# Nanobody designs against the bleomycin resistance protein from Pseudomonadota

Target sequence: MPNFIQITPFIHVPDLAAALEFFGDLLGFTVPYRQPGYAYIEREGCGIRLMQSDGDQGAPPGNRRFAYYIDVRDVDALYRDLKPRLDRLPQDDVFGPVDQPYGQRELLILAPDGNLLAFGQMIRSETDQASK

Starting nanobody, numbered sequentially like the target: QVKLQQSGGGLVQPGGSLRLSCAASESIPMLVYAGWYRQAPGNQRELVATIIGSRRINYADSVKGRFTISRDNAKNTVYLQMNNLEPGDTAVYYCNLYIYNRGPGIEEYWGQGTQVTVSS

All structures and binding effects described here were computed, and none was measured.

## The CDR3 flank and CDR2

Binding after the nanobody replacements p.Val32Met/p.Ile106Gly was predicted to be far worse than that of the parent (the best design so far, here the starting one). Binder Ile106 had rested against target Arg65, Phe66 and Leu116, while Val32 only grazed target Leu110, Gly114 and Leu116. The design could not be placed reliably on the target. Glycine removes a hydrophobic side chain and loosens the backbone, a plausible cause, although the longer methionine may also have interfered.

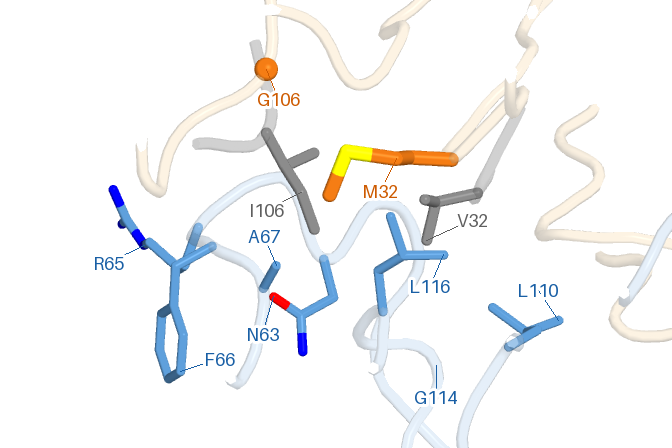
Replacements p.Ile106Gly/p.Val32Met near target Arg65, Phe66, Leu110 and Leu116, with old side chains gray, new ones orange and target residues blue. Here and below, any dashes link polar atoms that lie close in one sampled model; only those that persist from model to model count as bonds in the text.

The pair p.Ser54Asp/p.Arg102Gly was likely a major setback. Binder Ser54 had sat against target Pro90 and hydrogen-bonded to Asp93 through both backbone and side chain, whereas binder Arg102 merely brushed target Tyr102. No dependable complex emerged. Aspartate would bring a negative charge up to target Asp93, so repulsion was a reasonable suspicion, though the glycine was not tested separately.

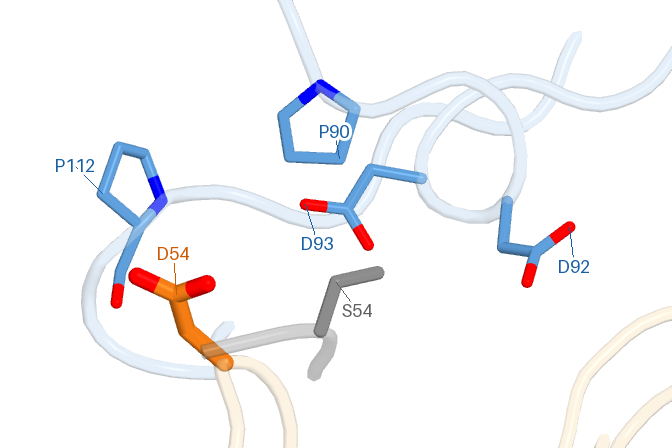
Replacement p.Ser54Asp beside target Pro90, Asp92 and Asp93.

Per the model, p.Tyr33Glu/p.Ile52Val/p.Ser54Asp/p.Ile106Val probably impaired recognition of the target severely. Binder Tyr33 had made no lasting contact, and Ile52 only faint ones with target Pro61 and Gly114. With the binding mode now uncertain, suspicion fell on the recurring aspartate and on valine, which would reach less far toward target Phe66 and Leu116.

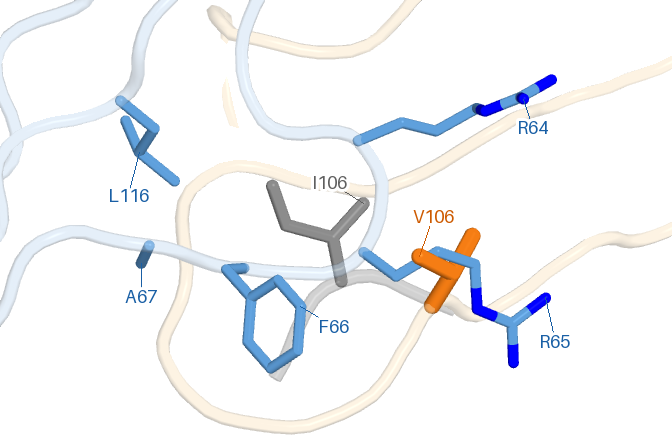
Replacement p.Ile106Val laid onto the parent's pose, near target Arg65, Phe66 and Leu116.

## CDR3 against the target's strands

The combination p.Ser54Trp/p.Arg55His/p.Tyr98Arg/p.Tyr100Trp likely disfavored complex formation strongly. Binder Tyr100 had lain against target Ala67, Glu106, Leu108 and Leu116, hydrogen-bonding to target Tyr102 and Glu106. Binder Tyr98 had leaned on target Arg64 and Arg65, and binder Arg55 on Pro90. No credible pose remained. Arginine at 98 would face like charges, and either tryptophan could have crowded its site.

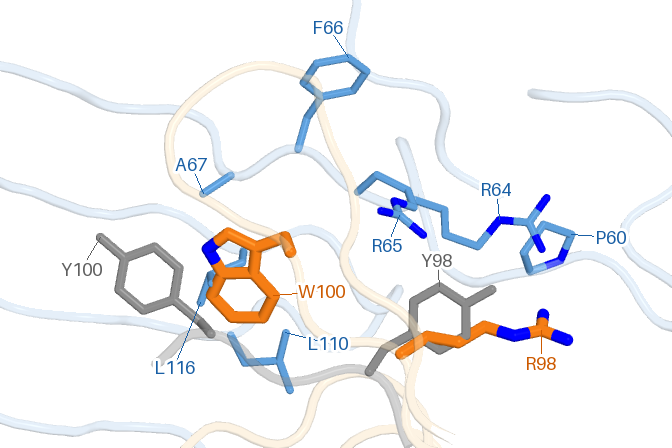
Replacements p.Tyr100Trp/p.Tyr98Arg laid onto the parent's pose, near target Arg64, Arg65, Ala67 and Leu116.

Introducing p.Pro29Gln/p.Tyr33Lys/p.Arg56Leu/p.Tyr100Thr was expected to lower binding sharply. Binder Pro29 had contacted target Phe95, and binder Arg56 had skimmed Pro14, Pro112 and Asp113. The model found no convincing arrangement. Threonine retains a hydroxyl but is probably too short to cover the target's leucines and reach its Glu106, although the other replacements could have contributed.

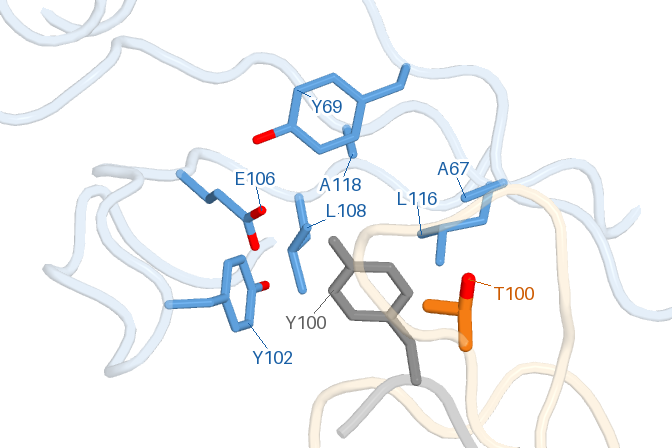
Replacement p.Tyr100Thr laid onto the parent's pose, near target Tyr102, Glu106, Leu108 and Leu116.

Binding after p.Ser54Asp/p.Tyr100Leu was predicted to be much worse than the parent's, with no trustworthy pose. Leucine is hydrophobic enough for target Leu108 and Leu116, but cannot make the tyrosine's hydrogen bonds. Because the aspartate at binder position 54 was present again, the leucine's own cost stayed unknown.

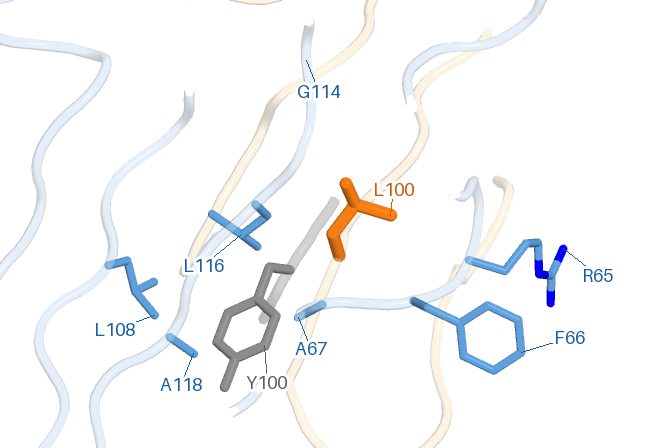
Replacement p.Tyr100Leu laid onto the parent's pose, near target Ala67, Leu108 and Leu116.

## CDR1 and the surrounding loops

The pair p.Pro29Ser/p.Ser54Tyr was likely a large setback. The design had no well-defined position on the target. Serine would offer target Phe95 less nonpolar surface than proline had, and tyrosine may have been too bulky for the space beside target Pro90 and Asp93.

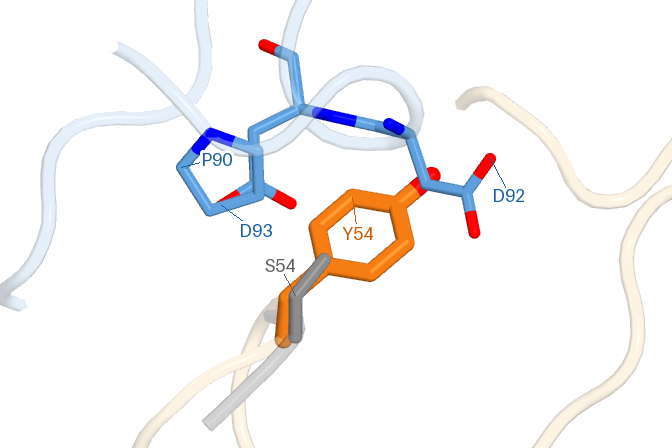
Replacement p.Ser54Tyr laid onto the parent's pose, beside target Pro90, Asp92 and Asp93.

Per the model, p.Pro29Ile/p.Pro104Ala probably enhanced recognition of the target, and this design became the parent. Binder Ile29 kept the contact with target Phe95 and extended to Leu108, while binder Ile106 picked up target Ala67. Binder Ala104 gave up the proline's contact with target Tyr69, and binder Tyr100 lost its hydrogen bond to target Tyr102 and its packing against Glu106. Fuller hydrophobic coverage by Ile29 could explain the gain, but so could a CDR3 freed of proline's constraint.

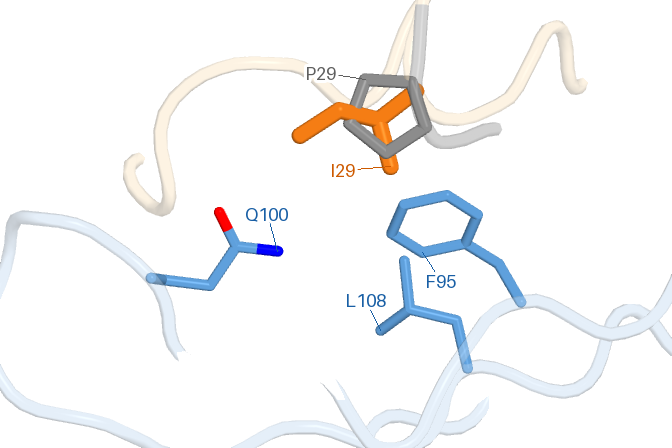
Replacement p.Pro29Ile near target Phe95, Gln100 and Leu108.

The pair p.Ile52Leu/p.Arg102Ser likely left complex formation unaffected and was not carried forward. Binder Leu52 settled against target Gly114, and Ser102 against target Tyr102, where the old residues had made only glancing contact. Binder Tyr100 regained its packing with target Glu106, but binder Ile106 lost target Ala67. These small shifts may have canceled out.

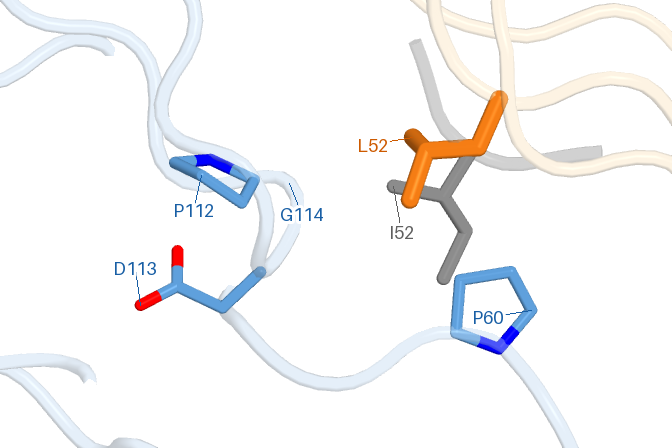
Replacement p.Ile52Leu near target Pro60, Pro112, Asp113 and Gly114.

Introducing p.Ile29Leu/p.Tyr98Leu/p.Arg102Val/p.Ile106Trp was expected to lower binding greatly. In the parent, binder Ile106 fitted against target Arg65, Phe66, Ala67 and Leu116 and shared a backbone hydrogen bond with Arg65, while binder Tyr98 and Arg102 were only loosely engaged. The design yielded no reliable complex. Tryptophan may have overfilled the site at 106, or leucine may have matched target Phe95 less well than isoleucine.

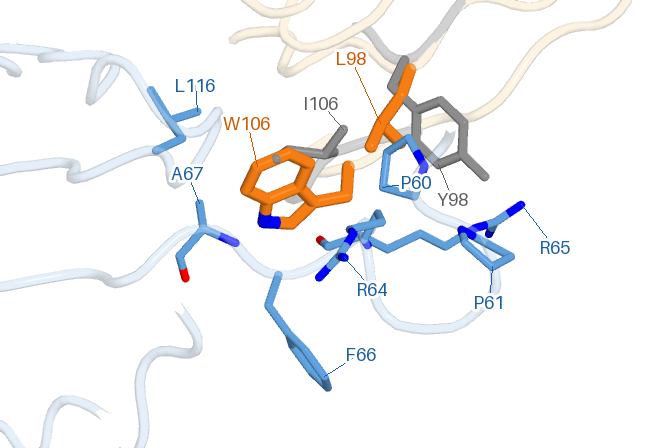
Replacements p.Ile106Trp/p.Tyr98Leu laid onto the parent's pose, near target Arg64, Arg65, Phe66 and Leu116.

Binding after p.Met30Phe/p.Ser54Gly was predicted to be on par with that of the parent, which was retained. Like the methionine, binder Phe30 touched target Asp93, Leu108, Leu110 and Leu116, but it exchanged Val94 for Asp92 and Phe95. Binder Gly54 kept the backbone hydrogen bond to target Asp93 while losing the side-chain bond and the Pro90 contact. Framework Arg71 gained a salt bridge to target Asp92, and binder Ile106 lost target Ala67. The serine hydroxyl thus appeared dispensable here, perhaps because the gains offset its loss.

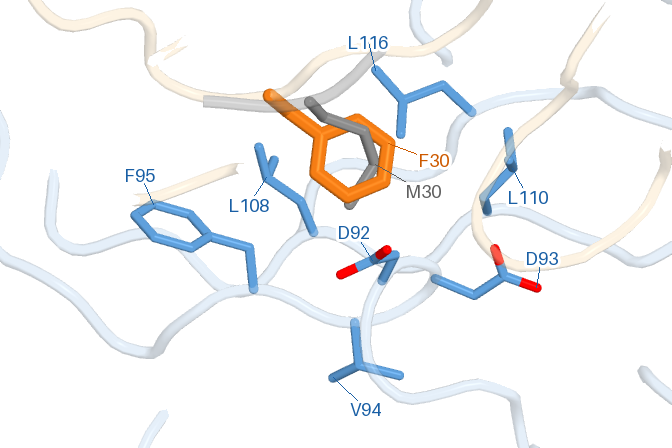
Replacement p.Met30Phe among target Asp93, Phe95, Leu108, Leu110 and Leu116.

The pair p.Leu31Tyr/p.Gly103Trp was likely a setback. Binder Tyr31 stayed as marginal to target Leu110 as the leucine had been, while Trp103 pressed against target Tyr102, which the glycine had hardly reached. The contacts did not explain the decline; the loop may have depended on glycine's flexibility.

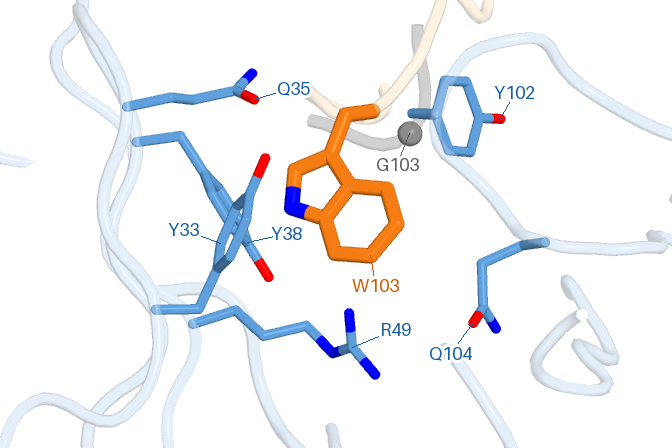
Replacement p.Gly103Trp, with the parent laid onto the new pose, near target Tyr33, Gln35, Tyr38 and Tyr102.

Per the model, p.Ile29Thr/p.Leu31Phe/p.Arg56His/p.Gly103Tyr probably impaired recognition of the target. The smaller, more polar binder Thr29 only grazed target Phe95, Gln100 and Leu108. Binder His56 lost the arginine's contact with target Pro14 and its salt bridge to target Asp56. Binder Phe31 made no steady contact, and Tyr103 scarcely met target Tyr102. Binder Ile106 also lost its backbone bond to target Arg65 and its contact with Ala67, so the damage was probably spread across the loops.

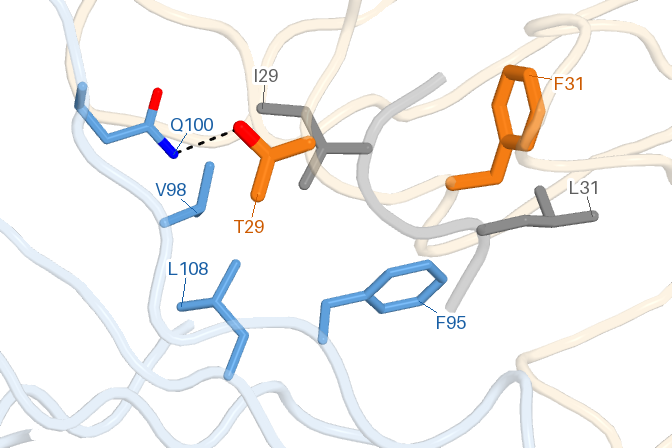
Replacements p.Ile29Thr/p.Leu31Phe near target Phe95, Gln100 and Leu108.

## The hydrophobic patch and its polar rim

The combination p.Ile52Phe/p.Tyr100Phe/p.Gly103Tyr/p.Gly105Glu likely disfavored complex formation strongly, leaving the pose unresolved. Phenylalanine at binder position 100 lacks the hydroxyl presumably responsible for the hydrogen bond to target Glu106. Binder Ile52, Gly103 and Gly105 had all been peripheral, but adding bulk there and removing both glycines could also have distorted the loops.

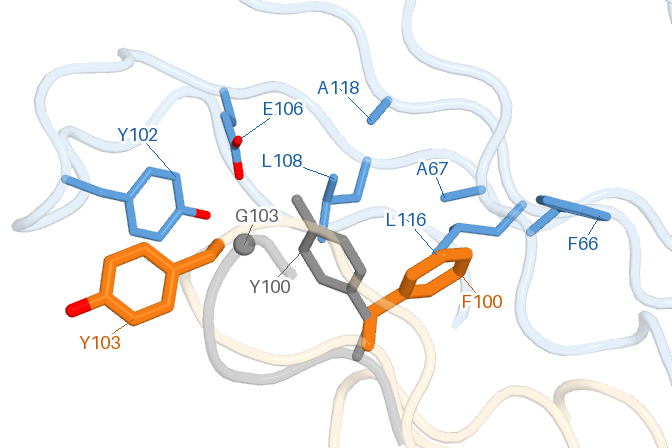
Replacements p.Tyr100Phe/p.Gly103Tyr laid onto the parent's pose, near target Ala67, Tyr102, Glu106 and Leu108.

Introducing p.Met30Phe/p.Ile52Leu/p.Arg56Tyr/p.Gly105Ser was expected to raise binding, and this design became the parent. Binder Phe30 kept the methionine's contacts and added target Phe95 and Ile109. Binder Leu52 lay against target Pro60 and Gly114, and Tyr56 traded target Pro14 and the Asp56 salt bridge for Pro60. Binder Ser105 had no stable partner. Elsewhere, binder Tyr33 and Ile106 reached target Arg64 and binder Tyr100 packed against target Glu106, although Ile106 lost Ala67. Broader nonpolar contact plausibly helped, but Phe30 and Leu52 had each appeared in a neutral design, so no single replacement could be credited.

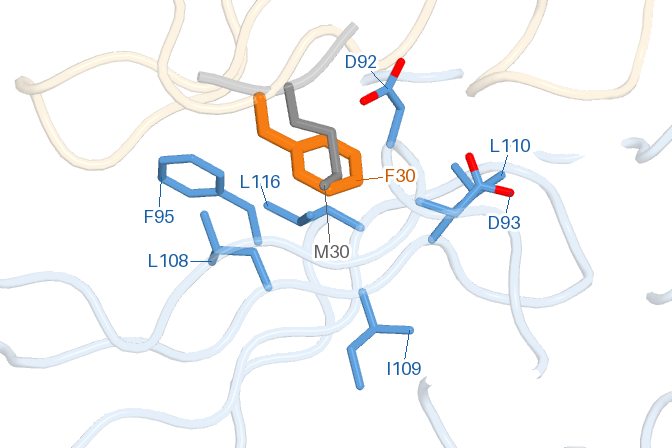
Replacement p.Met30Phe among target Phe95, Leu108, Ile109, Leu110 and Leu116.

Binding after p.Phe30Leu/p.Ser54Asn was predicted to be far worse than the parent's. The model no longer settled on a complex. Leucine would cover less of the patch around target Phe95, Leu108 and Leu110, while asparagine could have disturbed the hydrogen bonding to target Asp93. Since asparagine is uncharged, size may have mattered at binder position 54 as well as charge.

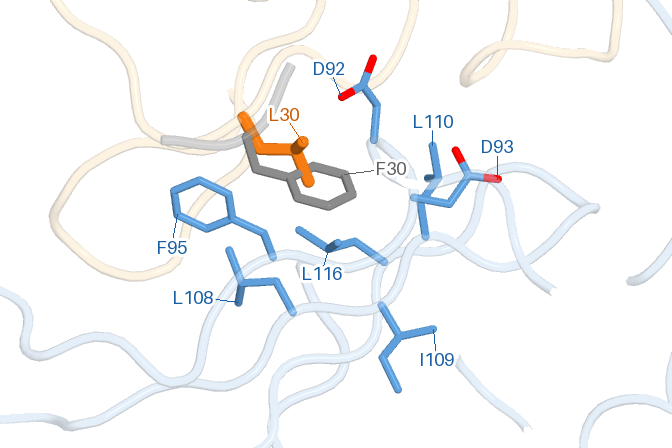
Replacement p.Phe30Leu among target Asp93, Phe95, Leu108 and Leu110.

The pair p.Tyr98Glu/p.Arg102Ser was likely an improvement and was carried forward. Binder Tyr98 had rested on target Arg64 and Arg65; glutamate kept the Arg64 contact and added a salt bridge to it. Binder Ser102 touched target Tyr102 in place of the arginine's Pro101, and binder Tyr56 gained target Pro61. Charge pairing was the likelier explanation, since Ser102 had appeared in a neutral design, but that was on another parent and Glu98 was never tested alone.

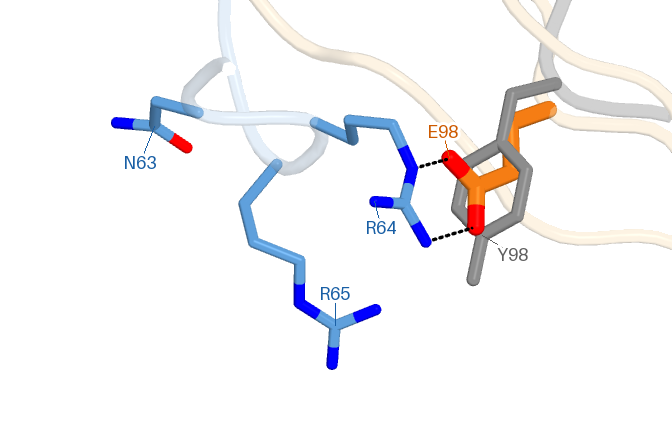
Replacement p.Tyr98Glu near target Asn63, Arg64 and Arg65.

## The whole interface

This last design was the best overall, with a confidently modelled interface and predicted binding far better than at the start. It carried p.Pro29Ile/p.Met30Phe/p.Ile52Leu/p.Arg56Tyr/p.Tyr98Glu/p.Arg102Ser/p.Pro104Ala/p.Gly105Ser.

Final sequence: QVKLQQSGGGLVQPGGSLRLSCAASESIIFLVYAGWYRQAPGNQRELVATILGSRYINYADSVKGRFTISRDNAKNTVYLQMNNLEPGDTAVYYCNLEIYNSGASIEEYWGQGTQVTVSS

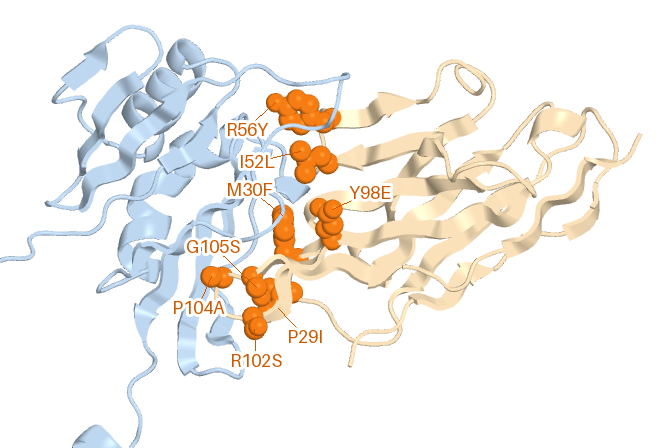
The final complex, with the target pale blue, the binder pale orange and side chains that differ from the start as orange spheres.

The predictions favored hydrophobic coverage of target Phe95, Leu108, Leu110 and Leu116, supplied by binder Ile29, Phe30, Tyr100 and Ile106. Polar contacts framed that patch: binder Ser54 bonded to target Asp93, binder Tyr100 to target Glu106, and binder Glu98 to target Arg64. The backbones of binder Ala104 and Ile106 paired with those of target Ala67 and Arg65, while binder Leu52 and Tyr56 covered the target's Pro60–Pro61 loop.

Every design changed several positions, so the advice on each is an inference. The predictions favored keeping tyrosine at binder position 100 and isoleucine at 106, with a branched hydrophobe (isoleucine) at 29, phenylalanine at 30, a very small residue at 54 and an acid at 98. They argued against polar residues at 29, anything larger than serine at 54, a positive charge at 98, and bulky aromatics at 31 and 103.